Scientist: How does a nanobody grip a site where greasy and aromatic side chains lie among charged ones, across exposed strands and a loop? The target is a bacterial phenylacetic acid degradation protein.

Its sequence is: MGTFKTVEEAAAFFKNDRFATENGVELVELDDEHALTRLVIEPRHRNAIGAVMGGAIFTLADLAISAHGTQLYKPVIGMDNNIHYLSGAKGDVLYAKSRCLKNGRTTIILEAEVTDDTGRLLAVMTGTAFKLKPAD

The starting nanobody is: QVQLQESGGGLVQPGGSLRLSCAASGSIVKPDIMGWYRQVPGKERELVATISSSGKEYFADSARGRFTISRGNAKNTVYLQMNNLKPEDTAVYYCWSLVLGRGMSHTWGQGTQVTVSS

Folding the sequences together gives this model.
């Protein structure tokens, strides 16, 4: 039986992701089927021409994938993330929703879609979480 | 497909309260996010409050401390309790829902007028 698989344990872990959380990325939902993260856009997230920074979108999606991977197996580390930026944001709130494509023996393959509050699909990320083992 | 039916708008004096309701129906797909936007004529719609399927809330600065958002889990209904209303809260309030992922969709309600005046 896992010693530290609680909501409190997960919340403590995500507080320590300060690059994401201090920039406004917040975990909204987490279960075995998905993670959902949210970012309310502020001027600090925009570049000099007013477009939402690609790095902010990446960070939003990365937290969703990382949280979902950790939910399915702890500990994990990210091996890779690939993001395709599809459209610029029109709304003021961004969401990333993950799903697991494959939970394998040594890796977990996940996807996150980034959508703004107008329903516009902004980006799609795929990522690989590598299962680190205390029992390897 | 989700359909949204709003109620509870009206005329109220400053300092008063109103409770807006929004019932989601017509689809077995549960929204990831439901909430409320408002629009003053001549201005862009602005976010007021949201609530996730797990109950995680968000409030815009203008609403924080005065408004609460909740849902009736048994009826797929979202409520916005607005207290200590001010003239600047006068707007059309739209219920809003968002389904994320492969079946992505978003839906707006028809809007309900809230007017705060003496």
């Amino acid at each position: 039986m896992g010693t530290f698989k609680t909501v409190e344990e997960a919340a403590a872990f995500f507080k320590n992701d300060r690059f994401a959380t201090e920039n406004g990325v917040e975990l909204v939902e987490l279960d075995d089927e998905h993670a959902l993260t949210r970012l309310v856009i502020e001027p600090r997230h925009r570049n000099a021409i007013g477009a939402v920074m690609g790095g902010a979108i990446f960070t939003l999606a990365d937290l969703a994938i990382s949280a979902h991977g950790t939910q399915l197996y702890k500990p994990v580390i990210g091996m890779d993330n690939n993001i395709h930026y599809l459209s610029g944001a029109k709304g003021d709130v961004l969401y990333a929703k993950s799903r697991c494509l494959k939970n394998g023996r040594t890796t977990i393959i996940l996807e996150a879609e980034v959508t703004d509050d107008t329903g516009r699909l902004l980006a799609v990320m795929t990522g690989t979480a590598f299962k680190l083992k205390p029992a390897d | 497909q989700v359909q949204l039916q709003e109620s509870g708008g009206g005329l109220v004096q400053p300092g008063g309260s109103l409770r807006l309701s929004c019932a989601a129906s017509g689809s077995i797909v549960k929204p990831d996010i439901m909430g409320w936007y408002r629009q003053v004529p001549g201005k862009e719609r602005e976010l007021v409050a949201t609530i996730s399927s797990s109950g995680k809330e968000y409030f815009a600065d203008s609403a924080r401390g005065r408004f609460t958002i909740s849902r009736g889990n048994a009826k797929n209904t979202v409520y916005l309790q607005m207290n200590n209303l001010k003239p600047e809260d006068t707007a059309v309030y739209y219920c809003w829902s968002l389904v994320l992922g492969r079946g992505m969709s978003h839906t707006w309600g028809q809007g309900t007028q809230v007017t705060v005046s003496s």

Colleague: It has to cover nonpolar surface while leaving polar groups a partner or access to water. The structures and outcomes here are all computed, with no affinity measured. Numbering is sequential along each chain, without an antibody scheme. Each mutant is compared with its parent, the best design so far.

Scientist: Does isoleucine in place of the binder's Arg102, in CDR3, compromise predicted recognition?

Colleague: Yes, it does. Arg102 only grazes the target's Glu113, yet the mutant has no reliable docking position. So light a contact hardly explains the loss, and arginine stays.

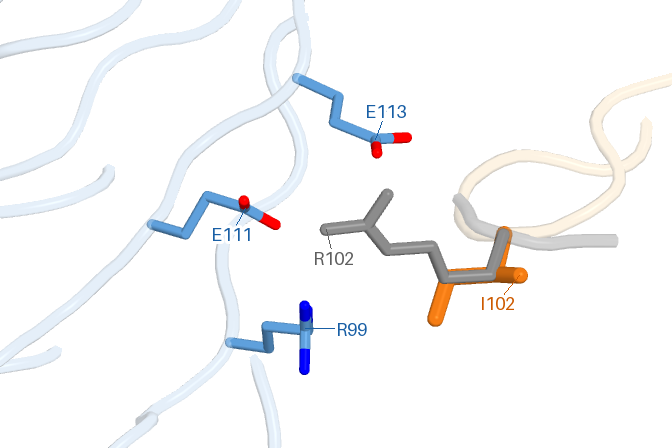
Isoleucine in place of Arg102 near the target's Arg99, Glu111 and Glu113, with the old side chain gray, the new one orange and target residues blue. In every panel, a dashed line is a polar contact in that particular model; a bond that most other predictions lack is treated as absent in the text.

Scientist: Imagine only leucine in place of Ile33, in CDR1. How would predicted affinity compare?

Colleague: It would be lower. Ile33 rests against the target's Leu36 and Tyr95, whereas the leucine mutant cannot be placed with confidence. Both are equally large and greasy, so shape probably matters. We keep isoleucine.

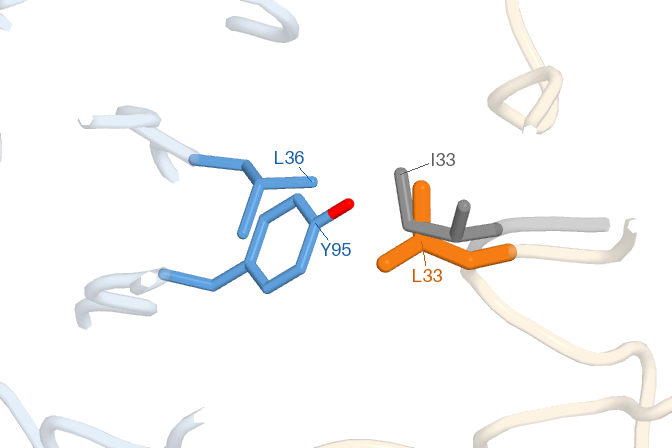
Leucine in place of Ile33, with the target's Leu36 and Tyr95.

Scientist: Would threonine in place of Met104, in CDR3, make predicted binding worse or better?

Colleague: Better, and this becomes the parent. Both residues lie against the target's Thr115 and Gly119, so the contacts leave the gain unexplained.

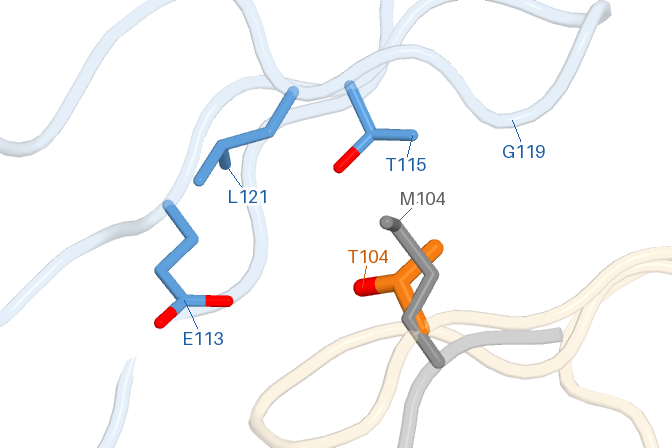
Threonine in place of Met104, with the target's Glu113, Thr115, Gly119 and Leu121.

Scientist: Would tyrosine in place of Ser54, in CDR2, with leucine in place of His106, in CDR3, help or hurt the modelled interaction?

Colleague: Help, greatly, and both are carried forward. Tyr54 keeps serine's backbone hydrogen bond and packing with the target's Glu29, reaches Asp31 and His34, and hydrogen-bonds to Asp31. Leu106 gives up histidine's hydrogen bond to the target's Thr118 backbone but still touches Thr118 and Gly119. Tyrosine's wider reach is a plausible cause, though neither mutation appears alone.

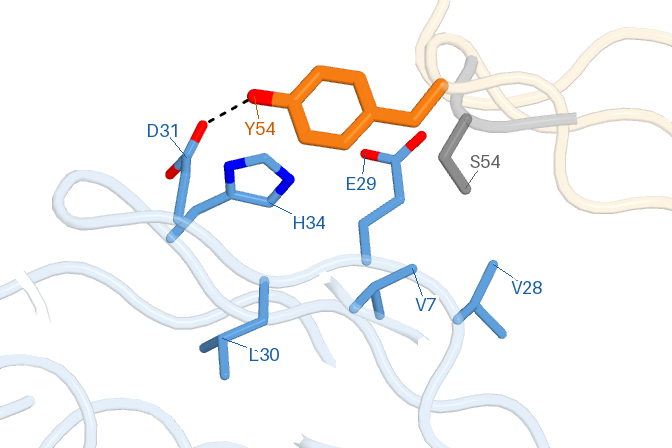
Tyrosine in place of Ser54, with the target's Glu29, Asp31 and His34.

Scientist: Does threonine in place of Ile33, with glycine in place of Arg102, compromise predicted recognition?

Colleague: Yes, severely, and no convincing arrangement emerges. Threonine branches like isoleucine but offers less hydrocarbon to the target's Leu36 and Tyr95. Glycine removes a charge near the target's like-charged Arg99, but may loosen CDR3. Either could be responsible, and neither is kept.

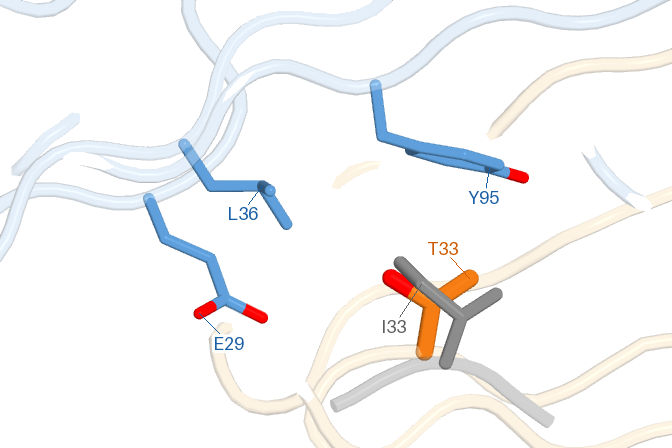
Threonine in place of Ile33, with the target's Glu29, Leu36 and Tyr95.

Scientist: Picture phenylalanine in place of Lys56 and glutamate in place of Tyr58, both in CDR2. Where would predicted affinity stand?

Colleague: Far below the parent's, which stays. Lys56 forms a salt bridge with the target's Glu26 and touches Val28, while Tyr58 lies against Arg38 and Val40. The mutant's placement is uncertain. Losing the charge pair, the tyrosine ring or both could account for it.

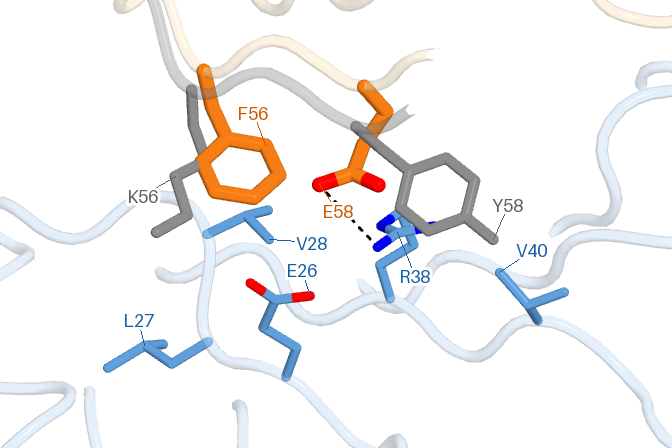
Phenylalanine in place of Lys56 and glutamate in place of Tyr58, with the target's Glu26, Val28, Arg38 and Val40.

Scientist: Hypothetically, is proline in place of Ile33 worse or better for binding?

Colleague: Much worse, by prediction, with no dependable binding geometry, so it is dropped. Proline constrains the backbone and lacks isoleucine's reach. As with leucine and threonine, I suspect a poorer fit against the target's Leu36 and Tyr95.

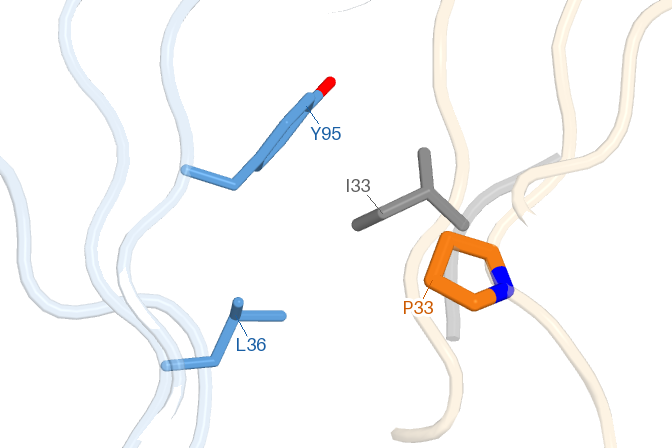
Proline in place of Ile33, laid onto the parent's pose beside the target's Leu36 and Tyr95.

Scientist: Would leucine in place of Thr104 help or hurt?

Colleague: Neither, really, in the predictions, so threonine stays. In this parent Thr104 touches the target's Gly119, while leucine meets Thr115 and Leu121 instead. The position seems to accept both a small polar side chain and a larger greasy one.

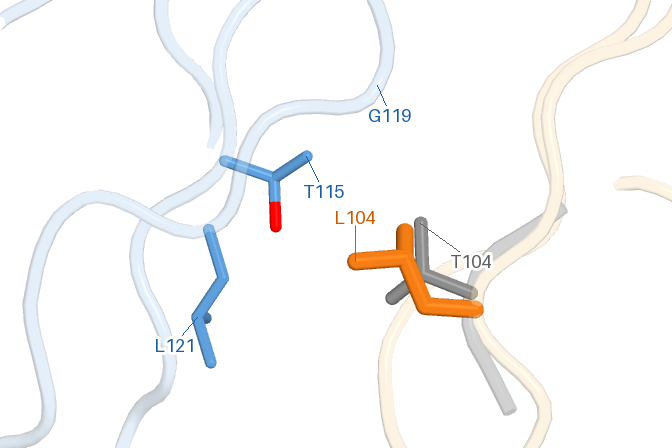
Leucine in place of Thr104, with the target's Thr115, Gly119 and Leu121.

Scientist: Does glutamine in place of Arg102, with isoleucine in place of Leu106, compromise recognition?

Colleague: Yes, predicted recognition suffers, and the parent stands. Gln102 removes the like-charge pairing with the target's Arg99 and only brushes Arg99 and Glu113. Ile106 meets the target's Thr118 and Gly119 just as leucine does. These contacts offer no clear cause.

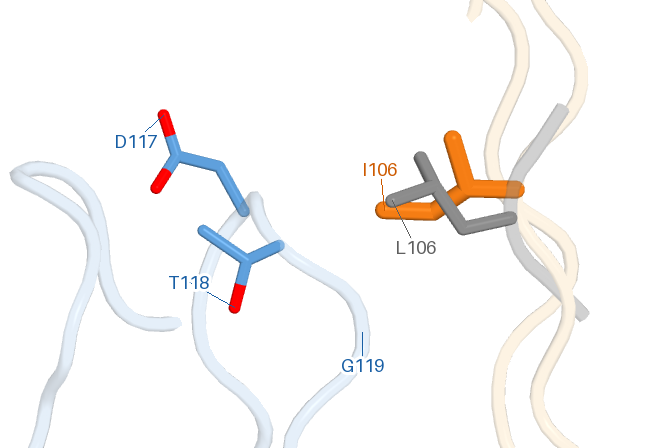
Isoleucine in place of Leu106, with the target's Asp117, Thr118 and Gly119.

Scientist: Suppose the only differences are tryptophan in place of Tyr58 and glutamine in place of Leu100, in CDR3. How would affinity compare?

Colleague: It is predicted to be far lower, with no trustworthy placement, and both are discarded. Tryptophan may be too bulky where tyrosine meets the target's Arg38 and Val40. Glutamine brings a polar amide where leucine nestles against the target's Tyr95, Lys97 and Thr115. Their effects cannot be separated.

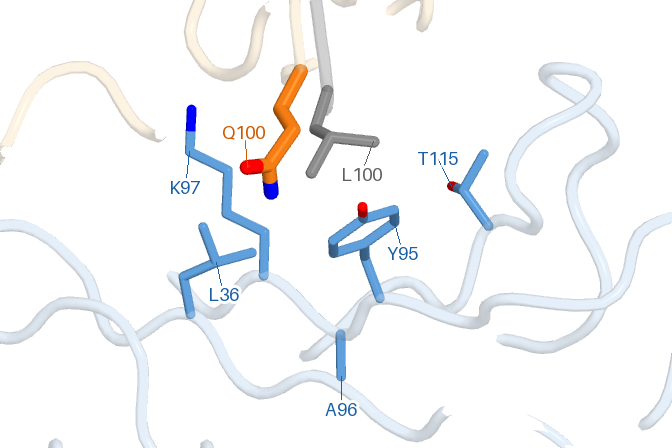
Glutamine in place of Leu100, laid onto the parent's pose beside the target's Tyr95, Lys97 and Thr115.

Scientist: Would histidine in place of Asp32, in CDR1, leave predicted binding worse or better?

Colleague: Far worse, so aspartate stays. Histidine still touches the target's Lys97 but loses aspartate's salt bridge to it. That attraction apparently outweighs any repulsion between Asp32 and the target's nearby Glu29.

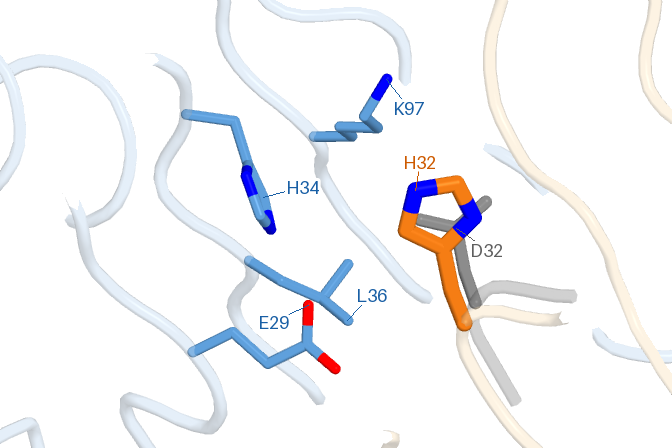
Histidine in place of Asp32, with the target's Glu29, His34, Leu36 and Lys97.

Scientist: Would glutamate in place of Leu100 help or hurt the computed interaction?

Colleague: Hurt, badly, and the mutant finds no credible position. Although the target's Lys97 is close, leucine also covers Tyr95 and Thr115, where shedding a carboxylate's water is probably costly. That fits the glutamine mutant too, and leucine remains.

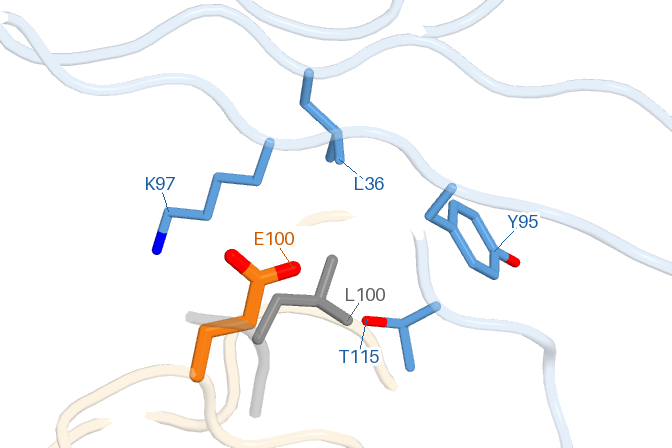
Glutamate in place of Leu100, laid onto the parent's pose beside the target's Leu36, Tyr95, Lys97 and Thr115.

Scientist: Does glutamine in place of Leu98, in CDR3, compromise predicted recognition?

Colleague: Yes, heavily, so we retain leucine. Glutamine trades contact with the target's Tyr95 for a hydrogen bond to its Asp116 backbone. Elsewhere, the binder's Leu100 gains contact with the target's Leu36, and Arg102 makes a backbone hydrogen bond with Glu113. These additions seem a poor exchange for nonpolar cover on Tyr95.

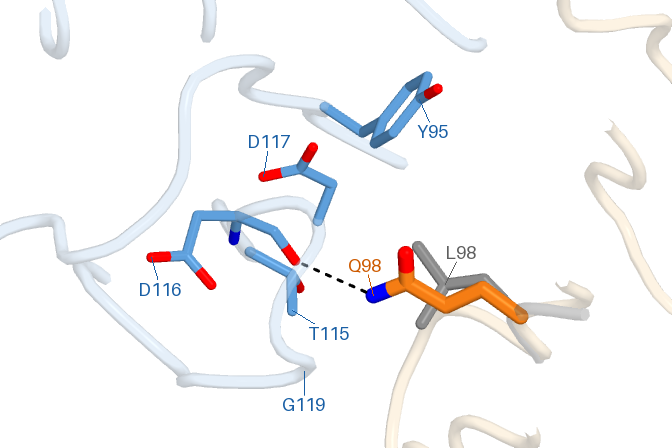
Glutamine in place of Leu98, with the target's Tyr95, Thr115, Asp116 and Asp117.

Scientist: Imagine glycine in place of Tyr58 and lysine in place of Arg102. What happens to predicted affinity?

Colleague: It falls far below the parent's, and neither is kept. Gly58 loses the target's Val40 and scarcely reaches Arg38, while Lys102 skims Glu113 rather than sitting by Arg99. The binder's Glu57 gains a backbone hydrogen bond with Arg38, but its Tyr54 and Trp96 lose packing against the target's Asp31 and Tyr95, respectively. The whole interface may shift, though I cannot say which mutation drives that.

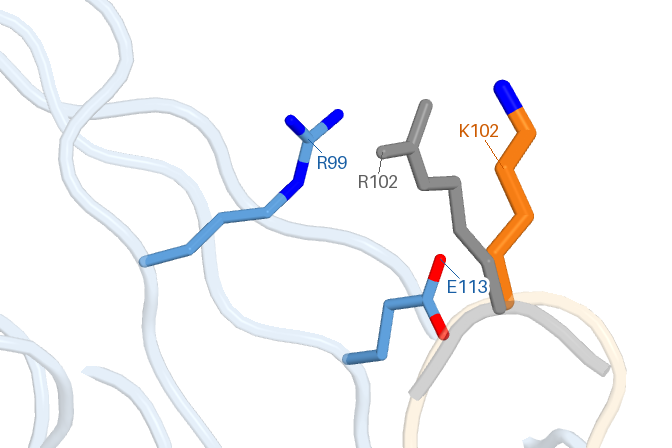
Lysine in place of Arg102, with the target's Arg99 and Glu113.

Scientist: Would arginine in place of Ser53, in CDR2, with alanine in place of Leu106, make predicted binding worse or better?

Colleague: Better, and both are adopted. Arg53 keeps the backbone hydrogen bond with the target's Glu29, loses serine's side-chain bond to it, and approaches the like-charged Lys97. Ala106 touches the target's Thr118 but no longer Gly119. The binder's Arg102 also stops crowding the target's Arg99, which might ease repulsion, but the contacts give no clear explanation or credit to either mutation.

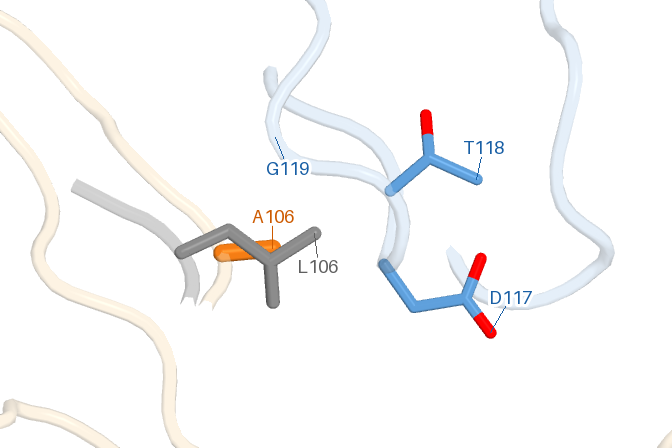
Alanine in place of Leu106, with the target's Asp117, Thr118 and Gly119.

Scientist: Which design comes out best overall?

Colleague: That one, carrying Arg53, Tyr54, Thr104 and Ala106. It has a confidently modelled interface and is predicted to bind far better than the start.

Its sequence is: QVQLQESGGGLVQPGGSLRLSCAASGSIVKPDIMGWYRQVPGKERELVATISRYGKEYFADSARGRFTISRGNAKNTVYLQMNNLKPEDTAVYYCWSLVLGRGTSATWGQGTQVTVSS

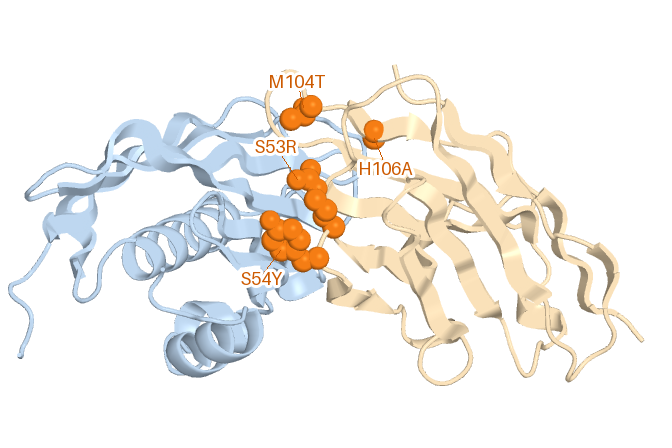
The final complex, with the target pale blue, the binder pale orange and side chains that differ from the start as orange spheres.

Scientist: So what does this target want from a binder?

Colleague: The predictions favor nonpolar cover around the target's Leu36, Tyr95 and Thr115, supplied by the binder's Ile33, Leu98 and Leu100, with Trp96 alongside. They favor an acid at binder position 32 to pair with the target's Lys97.

In CDR2, the favored design has Ser52 and the backbone of Arg53 and Tyr54 bonding to the target's Glu29, with Tyr54 reaching Asp31 and His34. Its Tyr58 covers the target's Arg38 and Val40, though mutations at 54 and 58 only come paired with others. Framework Tyr37 and Trp96 hydrogen-bond to the target's Asp117, but neither is varied.

Binder positions 104 and 106 look more forgiving, and small side chains suffice. The predictions argue against reshaping Ile33, putting polar groups at 98 or 100, breaking the Asp32 salt bridge, or replacing Arg102 merely because its contacts look sparse.